# A nanobody interface on the methyltransferase RlmH

An arginine projects from a helix of ribosomal RNA large subunit methyltransferase H (RlmH) of Synechococcus sp., placing a positive charge in a site rich in glutamine. The binder examined against this site is a nanobody.

Target sequence: MNPSRCRILAVGKVRRDWIQKGIELYLKRLPGLTVTELRDSSPEKEADSIRAALRPDETLIALMEQGECLGSIPFARRLKQFENERLVFVIGGADGLTAELKLQAQWQLSLSPLTFPHELARLMLVEQLFRAQSIVQGRPYHRA

Starting nanobody sequence: EVQLVESGGGLVQAGGSLRLSCVASGITLKNSRNAWYRQPPGNERDWVATIEGDLTTYADSVKGRFTVSRDNAKNTLYLQMNSLEPEDTATYYCWDADARIWGQGTLVTVSS

The two are predicted to dock like this:
């Protein structure tokens, strides 16, 4: 995964300051990775906004609770396979992503079988992307 | 025309076994990432298992009971399901990441 070729599309705002600061901490460590916030609305209107923001050459990765859940090392290996691609990670609002959008994705990704608020999922995604980069680069951040 | 066709579903008693097949045409499964998902009645489609190269991964609910495999010569993805429980009742779908296509599904019903 090349951070400068990646972006996150996330529905809604981060309301808690400590979450926003945590996201920024890890974004500094992933230069070029951007986060675009989309207005929360009905799931159908959110899906329209997401589709309008997608580019044809991007690999779509939909975050969903019922998606594929990987350990840290397999996750890093999967991301390395995408190092030459443009990636877009999509995080839905409170009501999640529409079924149609999830089925269109090249990767239905679950960060955990547990349920988390979407602003916390955003922080977790950025932290996990940094962890995966550290694994690929052989840096000591990941200890297991 | 690119197509995935599942088969092997049916009615089985709890504790029993089934093997599902997914035959691909118009694409080659070799070196692709393939997965099985299932959709219980009235619920969302849930991830079951993924195979990519030699790596297999499983949802916790099926770990130890289900095995995903692939026969590249036959261009076929398999799901061996053992120790079936009523909670495994669902329509099972195969999926290919490179083509971003789903099969039409095969119904598995597990009776108590």
């Amino acid at each position: 995964m090349n951070p400068s070729r990646c972006r996150i599309l996330a529905v809604g705002k981060v309301r808690r300051d400590w979450i926003q600061k945590g996201i920024e901490l890890y974004l500094k460590r992933l230069p070029g990775l951007t986060v675009t916030e989309l207005r929360d609305s009905s799931p159908e209107k959110e899906a329209d906004s997401i589709r309008a923001a997608l580019r044809p050459d991007e690999t779509l990765i939909a975050l969903m609770e019922q998606g594929e859940c990987l350990g840290s090392i397999p996750f890093a290996r999967r991301l390395k396979q995408f190092e030459n691609e443009r990636l877009v990670f999509v995080i839905g609002g409170a009501d999640g992503l529409t079924a149609e959008l999830k089925l269109q994705a090249q990767w239905q990704l679950s960060l955990s079988p547990l349920t988390f608020p979407h602003e916390l999922a955003r922080l977790m995604l950025v932290e996990q992307l940094f962890r995966a980069q550290s694994i690929v680069q052989g840096r000591p951040y990941h200890r297991a | 025309e690119v197509q995935l066709v599942e088969s092997g579903g049916g009615l089985v008693q709890a504790g029993g076994s089934l093997r599902l097949s997914c035959v691909a045409s118009g694409i080659t499964l070799k070196n692709s990432r393939n997965a099985w998902y299932r959709q219980p009645p009235g619920n969302e489609r849930d991830w079951v298992a993924t195979i990519e190269g030699d790596l297999t991964t499983y949802a916790d609910s099926v770990k130890g009971r289900f095995t995903v495999s692939r026969d590249n010569a036959k261009n076929t993805l398999y799901l061996q399901m053992n120790s079936l429980e009523p909670e495994d009742t669902a329509t099972y779908y195969c999926w290919d990441a490179d083509a971003r296509i789903w099969g039409q599904g095969t119904l598995v019903t597990v009776s108590s």

Structures and outcomes alike are computed rather than measured, each effect coming from a comparison of predicted interfaces. Each design adds one mutation to the parent sequence, the best one so far. Numbering is sequential along each chain and follows no antibody scheme.

In the starting model, the target's Arg78 meets the binder's Arg33, from CDR1, and Glu52, from CDR2. The nanobody's CDR3 lies against the target's Gln106 and Gln108, while its framework reaches target residues Gln66 to Cys69, Lys102 and Leu103.

## CDR3 and the surroundings of the target's Arg78

Mutating tryptophan 95 to glutamine, in CDR3, gives a better predicted binder. The tryptophan rests against the target's Gln106 and Gln108, whereas the glutamine forms a hydrogen bond with Gln108, and the binder's Arg33 gains a salt bridge to the target's Glu68. An amide may suit this polar surface better than a bulky ring does. The mutation is carried forward.

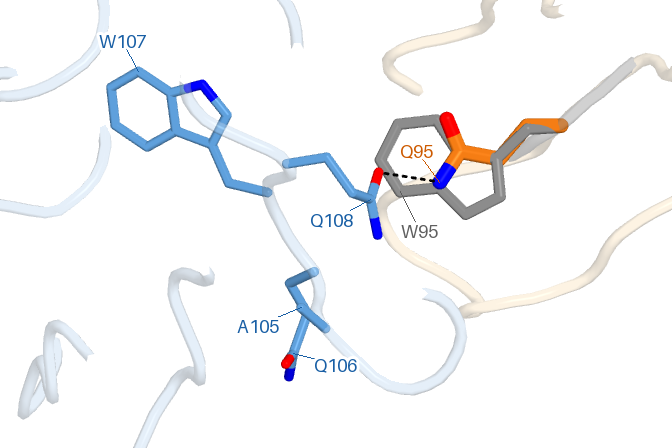
Tryptophan 95 to glutamine beside target Gln106 and Gln108, with the old side chain in gray, the new one in orange and target residues in blue. These views use one predicted model apiece and draw its polar contacts as dashes; the description keeps to bonds found in a majority of the models.

The alanine 97 to tyrosine design, also in CDR3, shows a large loss of predicted affinity. Alanine only grazes the target's Gln106, and with tyrosine the nanobody cannot be placed reliably. The ring may be too large for the space, although no dependable contacts confirm this.

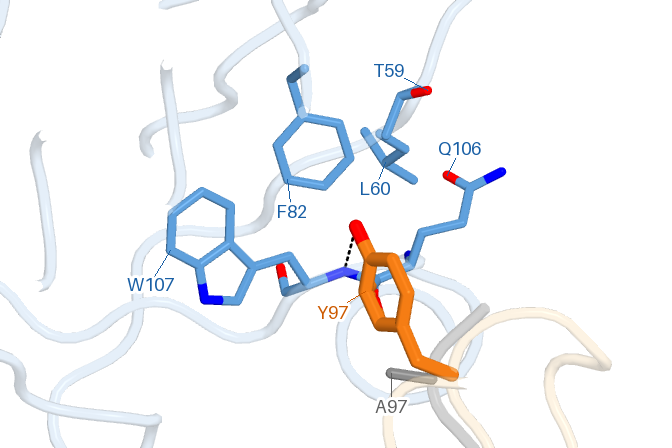
Alanine 97 to tyrosine, with target Phe82, Gln106 and Trp107.

With glutamate 52 to tryptophan, in CDR2, the modelled grip on the target is far looser than before. Glutamate forms a salt bridge with the target's Arg78, which a neutral indole cannot reproduce, and the design has no well-defined binding mode. Lost charge and added bulk could both contribute.

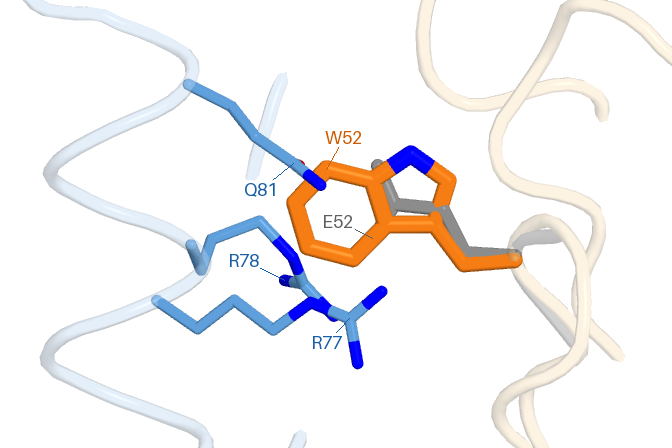
Glutamate 52 to tryptophan, superimposed on the parent's pose, with target Arg77, Arg78 and Gln81.

After mutation of the binder's glutamine 95 to asparagine, predicted affinity falls steeply relative to the parent sequence. The hydrogen bond to the target's Gln108 disappears, and no lasting contact replaces it. Asparagine carries the same amide on a chain one methylene shorter, which suggests that reach matters here.

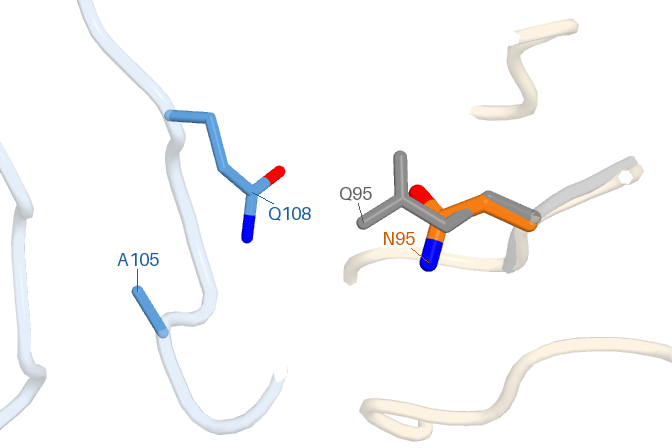
Glutamine 95 to asparagine, with target Ala105 and Gln108.

Within CDR1, changing arginine 33 to tyrosine greatly decreases the binder's computed affinity. The arginine lies against the target's Arg78 despite their like charges, pairs with its Glu68 and donates a hydrogen bond to its Gln106 backbone. Tyrosine leaves the placement of the nanobody uncertain, perhaps because a rigid, neutral ring cannot serve these partners together.

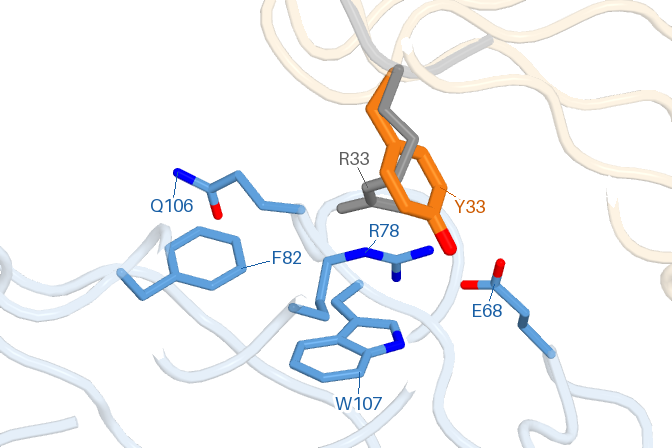
Arginine 33 to tyrosine, superimposed on the parent's pose, with target Glu68, Arg78 and Gln106.

Against the parent sequence, alanine 97 to histidine in CDR3 is predicted to bind far worse. Histidine turns a faint contact with the target's Gln106 into a hydrogen bond to its backbone, but the binder's Arg33 loses its salt bridge to the target's Glu68. Accommodating the ring may cost more nearby than the new bond returns.

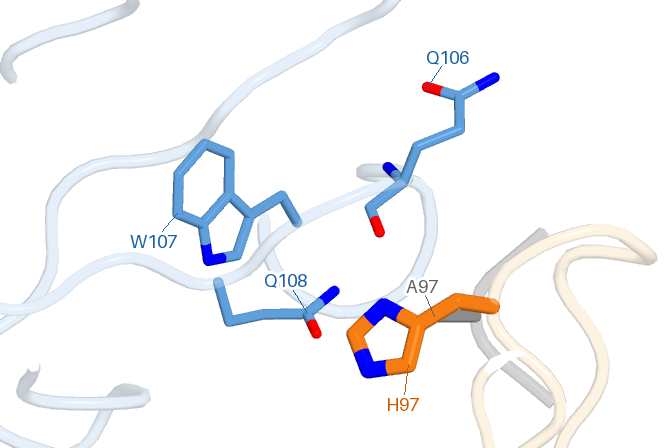
Alanine 97 to histidine, with target Gln106, Trp107 and Gln108.

## CDR2 and CDR3 along the target's helices and loops

Mutating leucine 55 to phenylalanine, in CDR2, yields a better binder in the prediction. Leucine has no persistent contact with the target, while phenylalanine settles against the target's Leu70 and Pro74. The broader ring plausibly reaches a nonpolar patch that leucine leaves uncovered. The binder's Arg100 also gains contact with the target's Ala105. Phe55 joins Gln95 in the parent sequence.

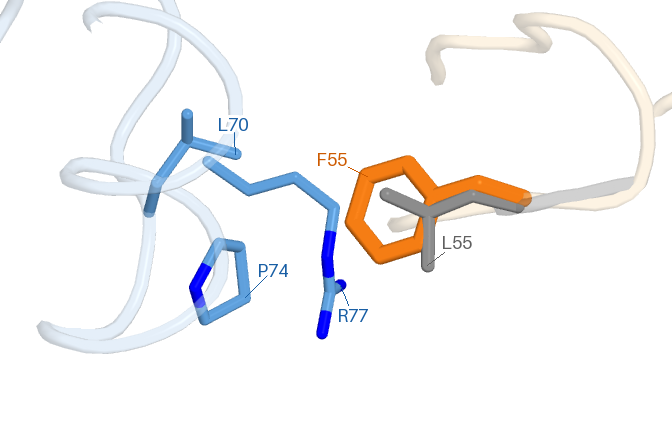
Leucine 55 to phenylalanine, with target Leu70, Pro74 and Arg77.

The design with alanine 97 to serine in CDR3 shows a large loss of computed affinity. Both residues merely brush the target's Gln106, though the binder's Phe55 loses contact with the target's Leu70. The local contacts do not explain why a single hydroxyl should cost so much.

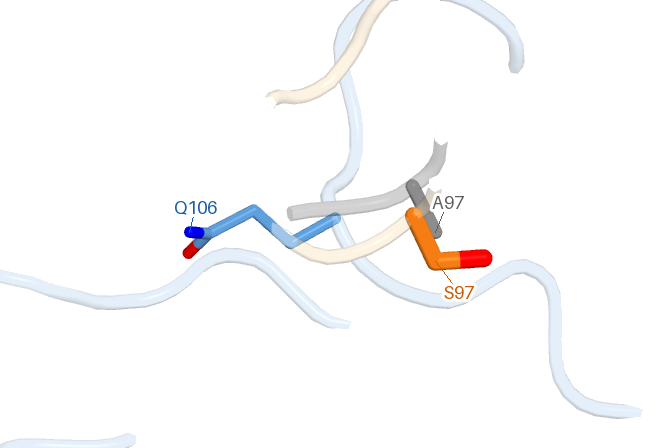
Alanine 97 to serine, with target Gln106.

With glutamate 52 to glutamine, the nanobody's predicted hold is much weaker than before. The salt bridge to the target's Arg78 is no longer possible, and no reliable arrangement of the complex emerges. Because glutamine nearly preserves the size and shape of glutamate, the result points to the negative charge as the important property.

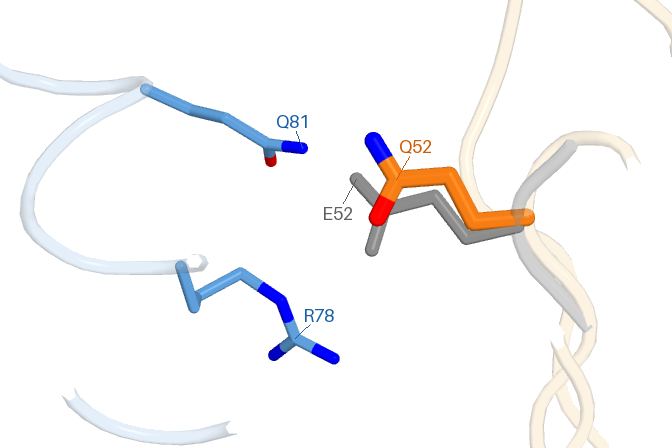
Glutamate 52 to glutamine, superimposed on the parent's pose, with target Arg78 and Gln81.

Following mutation of arginine 100 to tyrosine in CDR3, expected affinity drops far below that of the parent sequence. Arginine lies along the target's Ala105 and Gln106. Tyrosine keeps those contacts, extends to the neighbouring Gln104 and hydrogen bonds to the backbone of Gln104 and Ala105. The binder's Phe55, however, parts from the target's Leu70, so the closer local fit may come at the expense of how the whole nanobody sits.

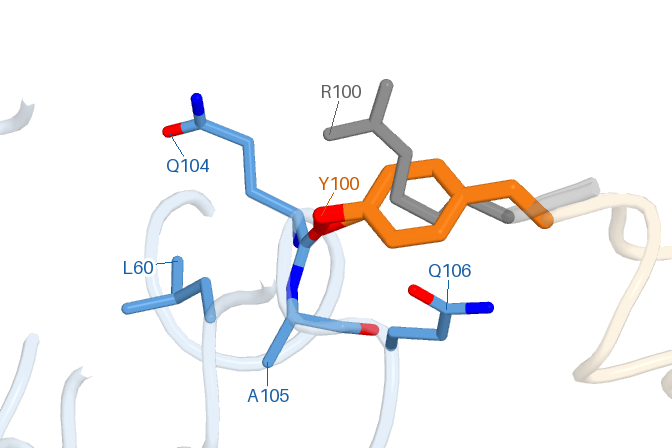
Arginine 100 to tyrosine, with target Gln104, Ala105 and Gln106.

At the same binder position, changing arginine 100 to asparagine sharply lowers predicted affinity. Contact with the target's Ala105 and Gln106 gives way to a hydrogen bond with its Gln104 backbone, and the binder's Thr57 comes against the target's Leu70. These gains apparently do not make up for removing a long, positively charged side chain.

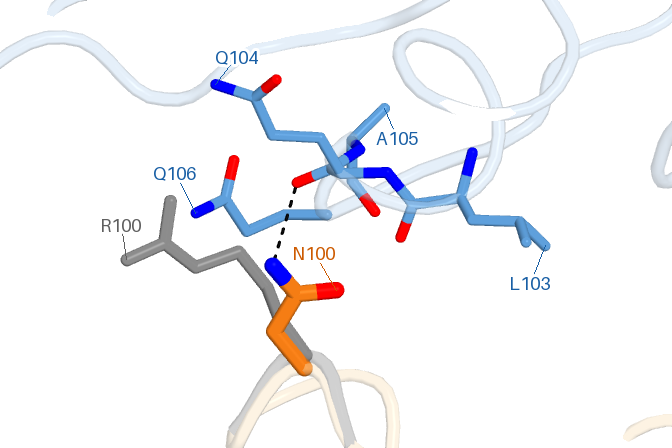
Arginine 100 to asparagine, with target residues Leu103 to Gln106.

Compared with the parent sequence, glutamate 52 to leucine in CDR2 is expected to bind far worse. Leucine offers no charge to pair with the target's Arg78, and the position of the nanobody becomes doubtful. Aromatic, polar and aliphatic replacements fare alike, strengthening the inference that the salt bridge matters.

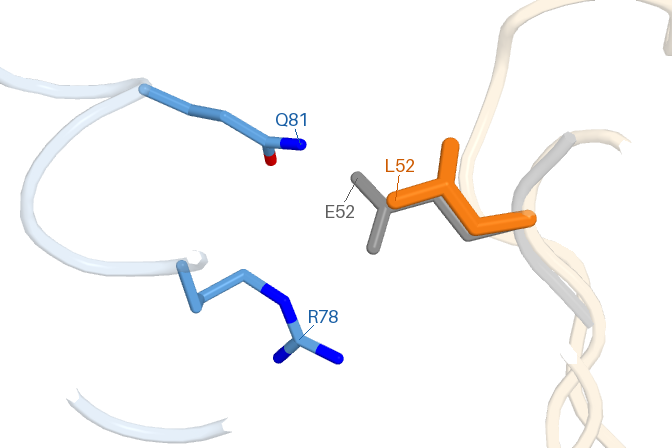
Glutamate 52 to leucine, superimposed on the parent's pose, with target Arg78 and Gln81.

## CDR3 and CDR1 around the target's Gln106

Mutating the binder's arginine 100 to lysine leaves predicted binding about the same. Lysine still rests against the target's Gln106, though no longer against Ala105. Set beside tyrosine and asparagine, it suggests that length and positive charge count for more than the guanidinium group itself. The parent sequence keeps arginine.

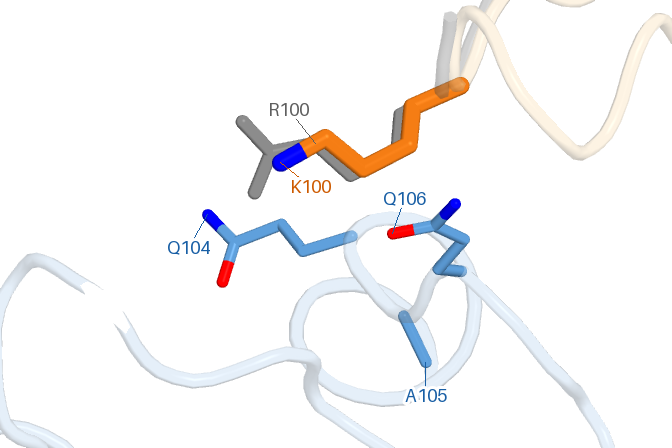
Arginine 100 to lysine, with target Gln104, Ala105 and Gln106.

The aspartate 98 to glutamate design is roughly level with the parent sequence in computed affinity. Neither side chain at this CDR3 position engages the target consistently, and the charge is conserved, which probably accounts for the tolerance. Aspartate is retained.

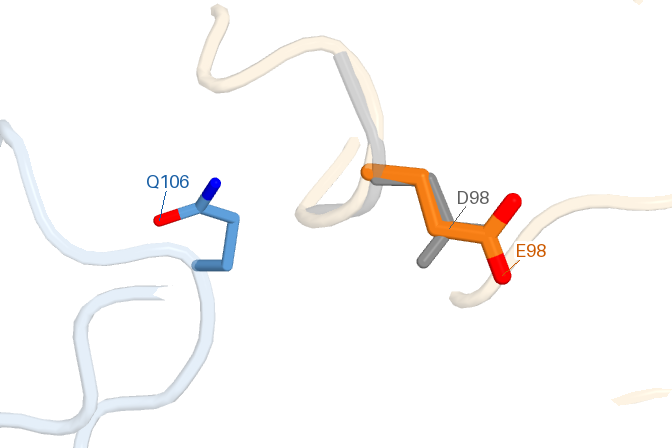
Aspartate 98 to glutamate, with target Gln106.

With arginine 33 to tryptophan in CDR1, the modelled grip is much looser. In the current parent, arginine lies against the target's Arg78 and bonds to its Gln106 backbone, although the salt bridge to Glu68 is no longer seen. Tryptophan gives no trustworthy complex, and its rigid ring may be unable to follow the same path to that backbone.

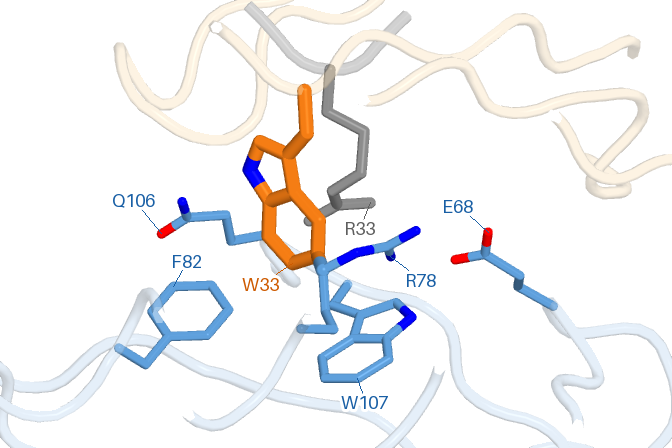
Arginine 33 to tryptophan, with target Glu68, Arg78, Phe82 and Gln106.

On mutation of the binder's arginine 33 to methionine, predicted affinity decreases greatly. Methionine cannot donate the hydrogen bond to the target's Gln106 backbone, and the binding mode is again unresolved. A flexible chain thus seems insufficient without the charged, hydrogen-bonding tip of arginine.

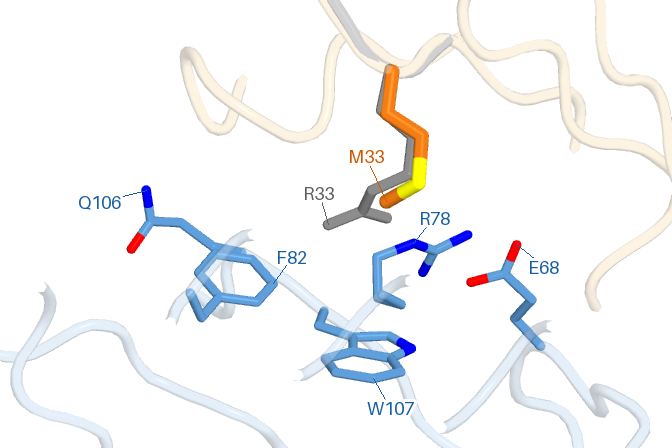
Arginine 33 to methionine, superimposed on the parent's pose, with target Glu68, Arg78 and Gln106.

Within CDR3, changing alanine 97 to histidine, now in a binder carrying Phe55, strongly reduces expected affinity. Where alanine skims the target's Gln106, histidine bonds to that residue's backbone and leans on the adjacent Trp107. Elsewhere, binder Arg33 loses its hydrogen bond to target Gln106, binder Phe55 leaves target Leu70, and binder Arg100 leaves target Ala105. In both backgrounds, histidine appears to gain its contacts by disturbing others.

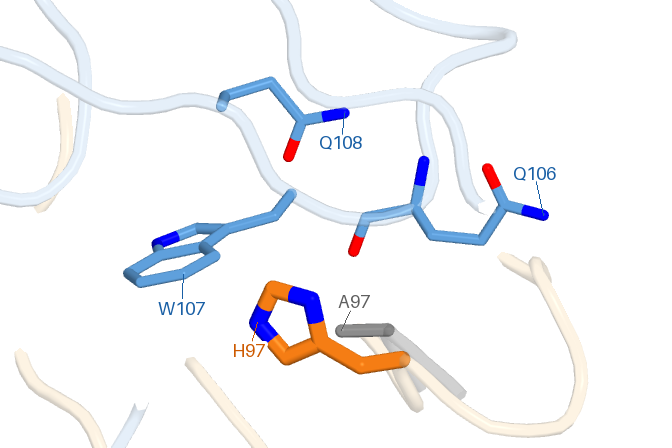
Alanine 97 to histidine, shown beside target Gln106, Trp107 and Gln108.

## The interface as a whole

The best design combines tryptophan 95 to glutamine with leucine 55 to phenylalanine. It is predicted to bind far better than the starting nanobody, and its interface is modelled with confidence.

Final nanobody sequence: EVQLVESGGGLVQAGGSLRLSCVASGITLKNSRNAWYRQPPGNERDWVATIEGDFTTYADSVKGRFTVSRDNAKNTLYLQMNSLEPEDTATYYCQDADARIWGQGTLVTVSS

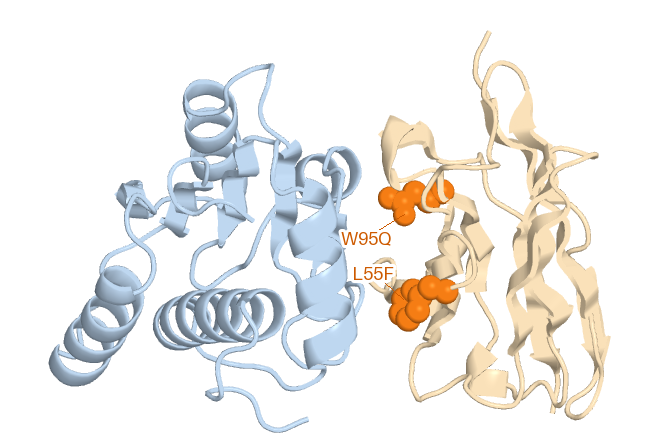
The whole final complex, with the target in pale blue, the binder in pale orange and the mutated side chains, Gln95 and Phe55, as orange spheres.

Much of this interface comes from binder residues that no design varies, so their individual importance is untested. Trp47 pairs its backbone with that of the target's Gln66 and covers Gly67 to Cys69, while the binder's Asp46 and Thr50 meet the same loop. The binder's Glu44 forms a salt bridge with target Lys102, and binder Arg45 and Trp102 contact target Leu103.

On this foundation, the predictions favor a binder with a negative charge at position 52, facing the target's Arg78, and arginine at 33, reaching the target's Gln106 backbone. They favor an amide at 95 long enough to bond with target Gln108, an aromatic ring at 55 over target Leu70 and Pro74, and a long, positive side chain at 100 beside target Gln106. Binder position 98 accepts either acidic residue, whereas 97 is best left as alanine. The predictions argue against neutral replacements at 33, 52 or 100, against shortening 95 or enlarging 97, and against adding a local hydrogen bond at the cost of contacts elsewhere.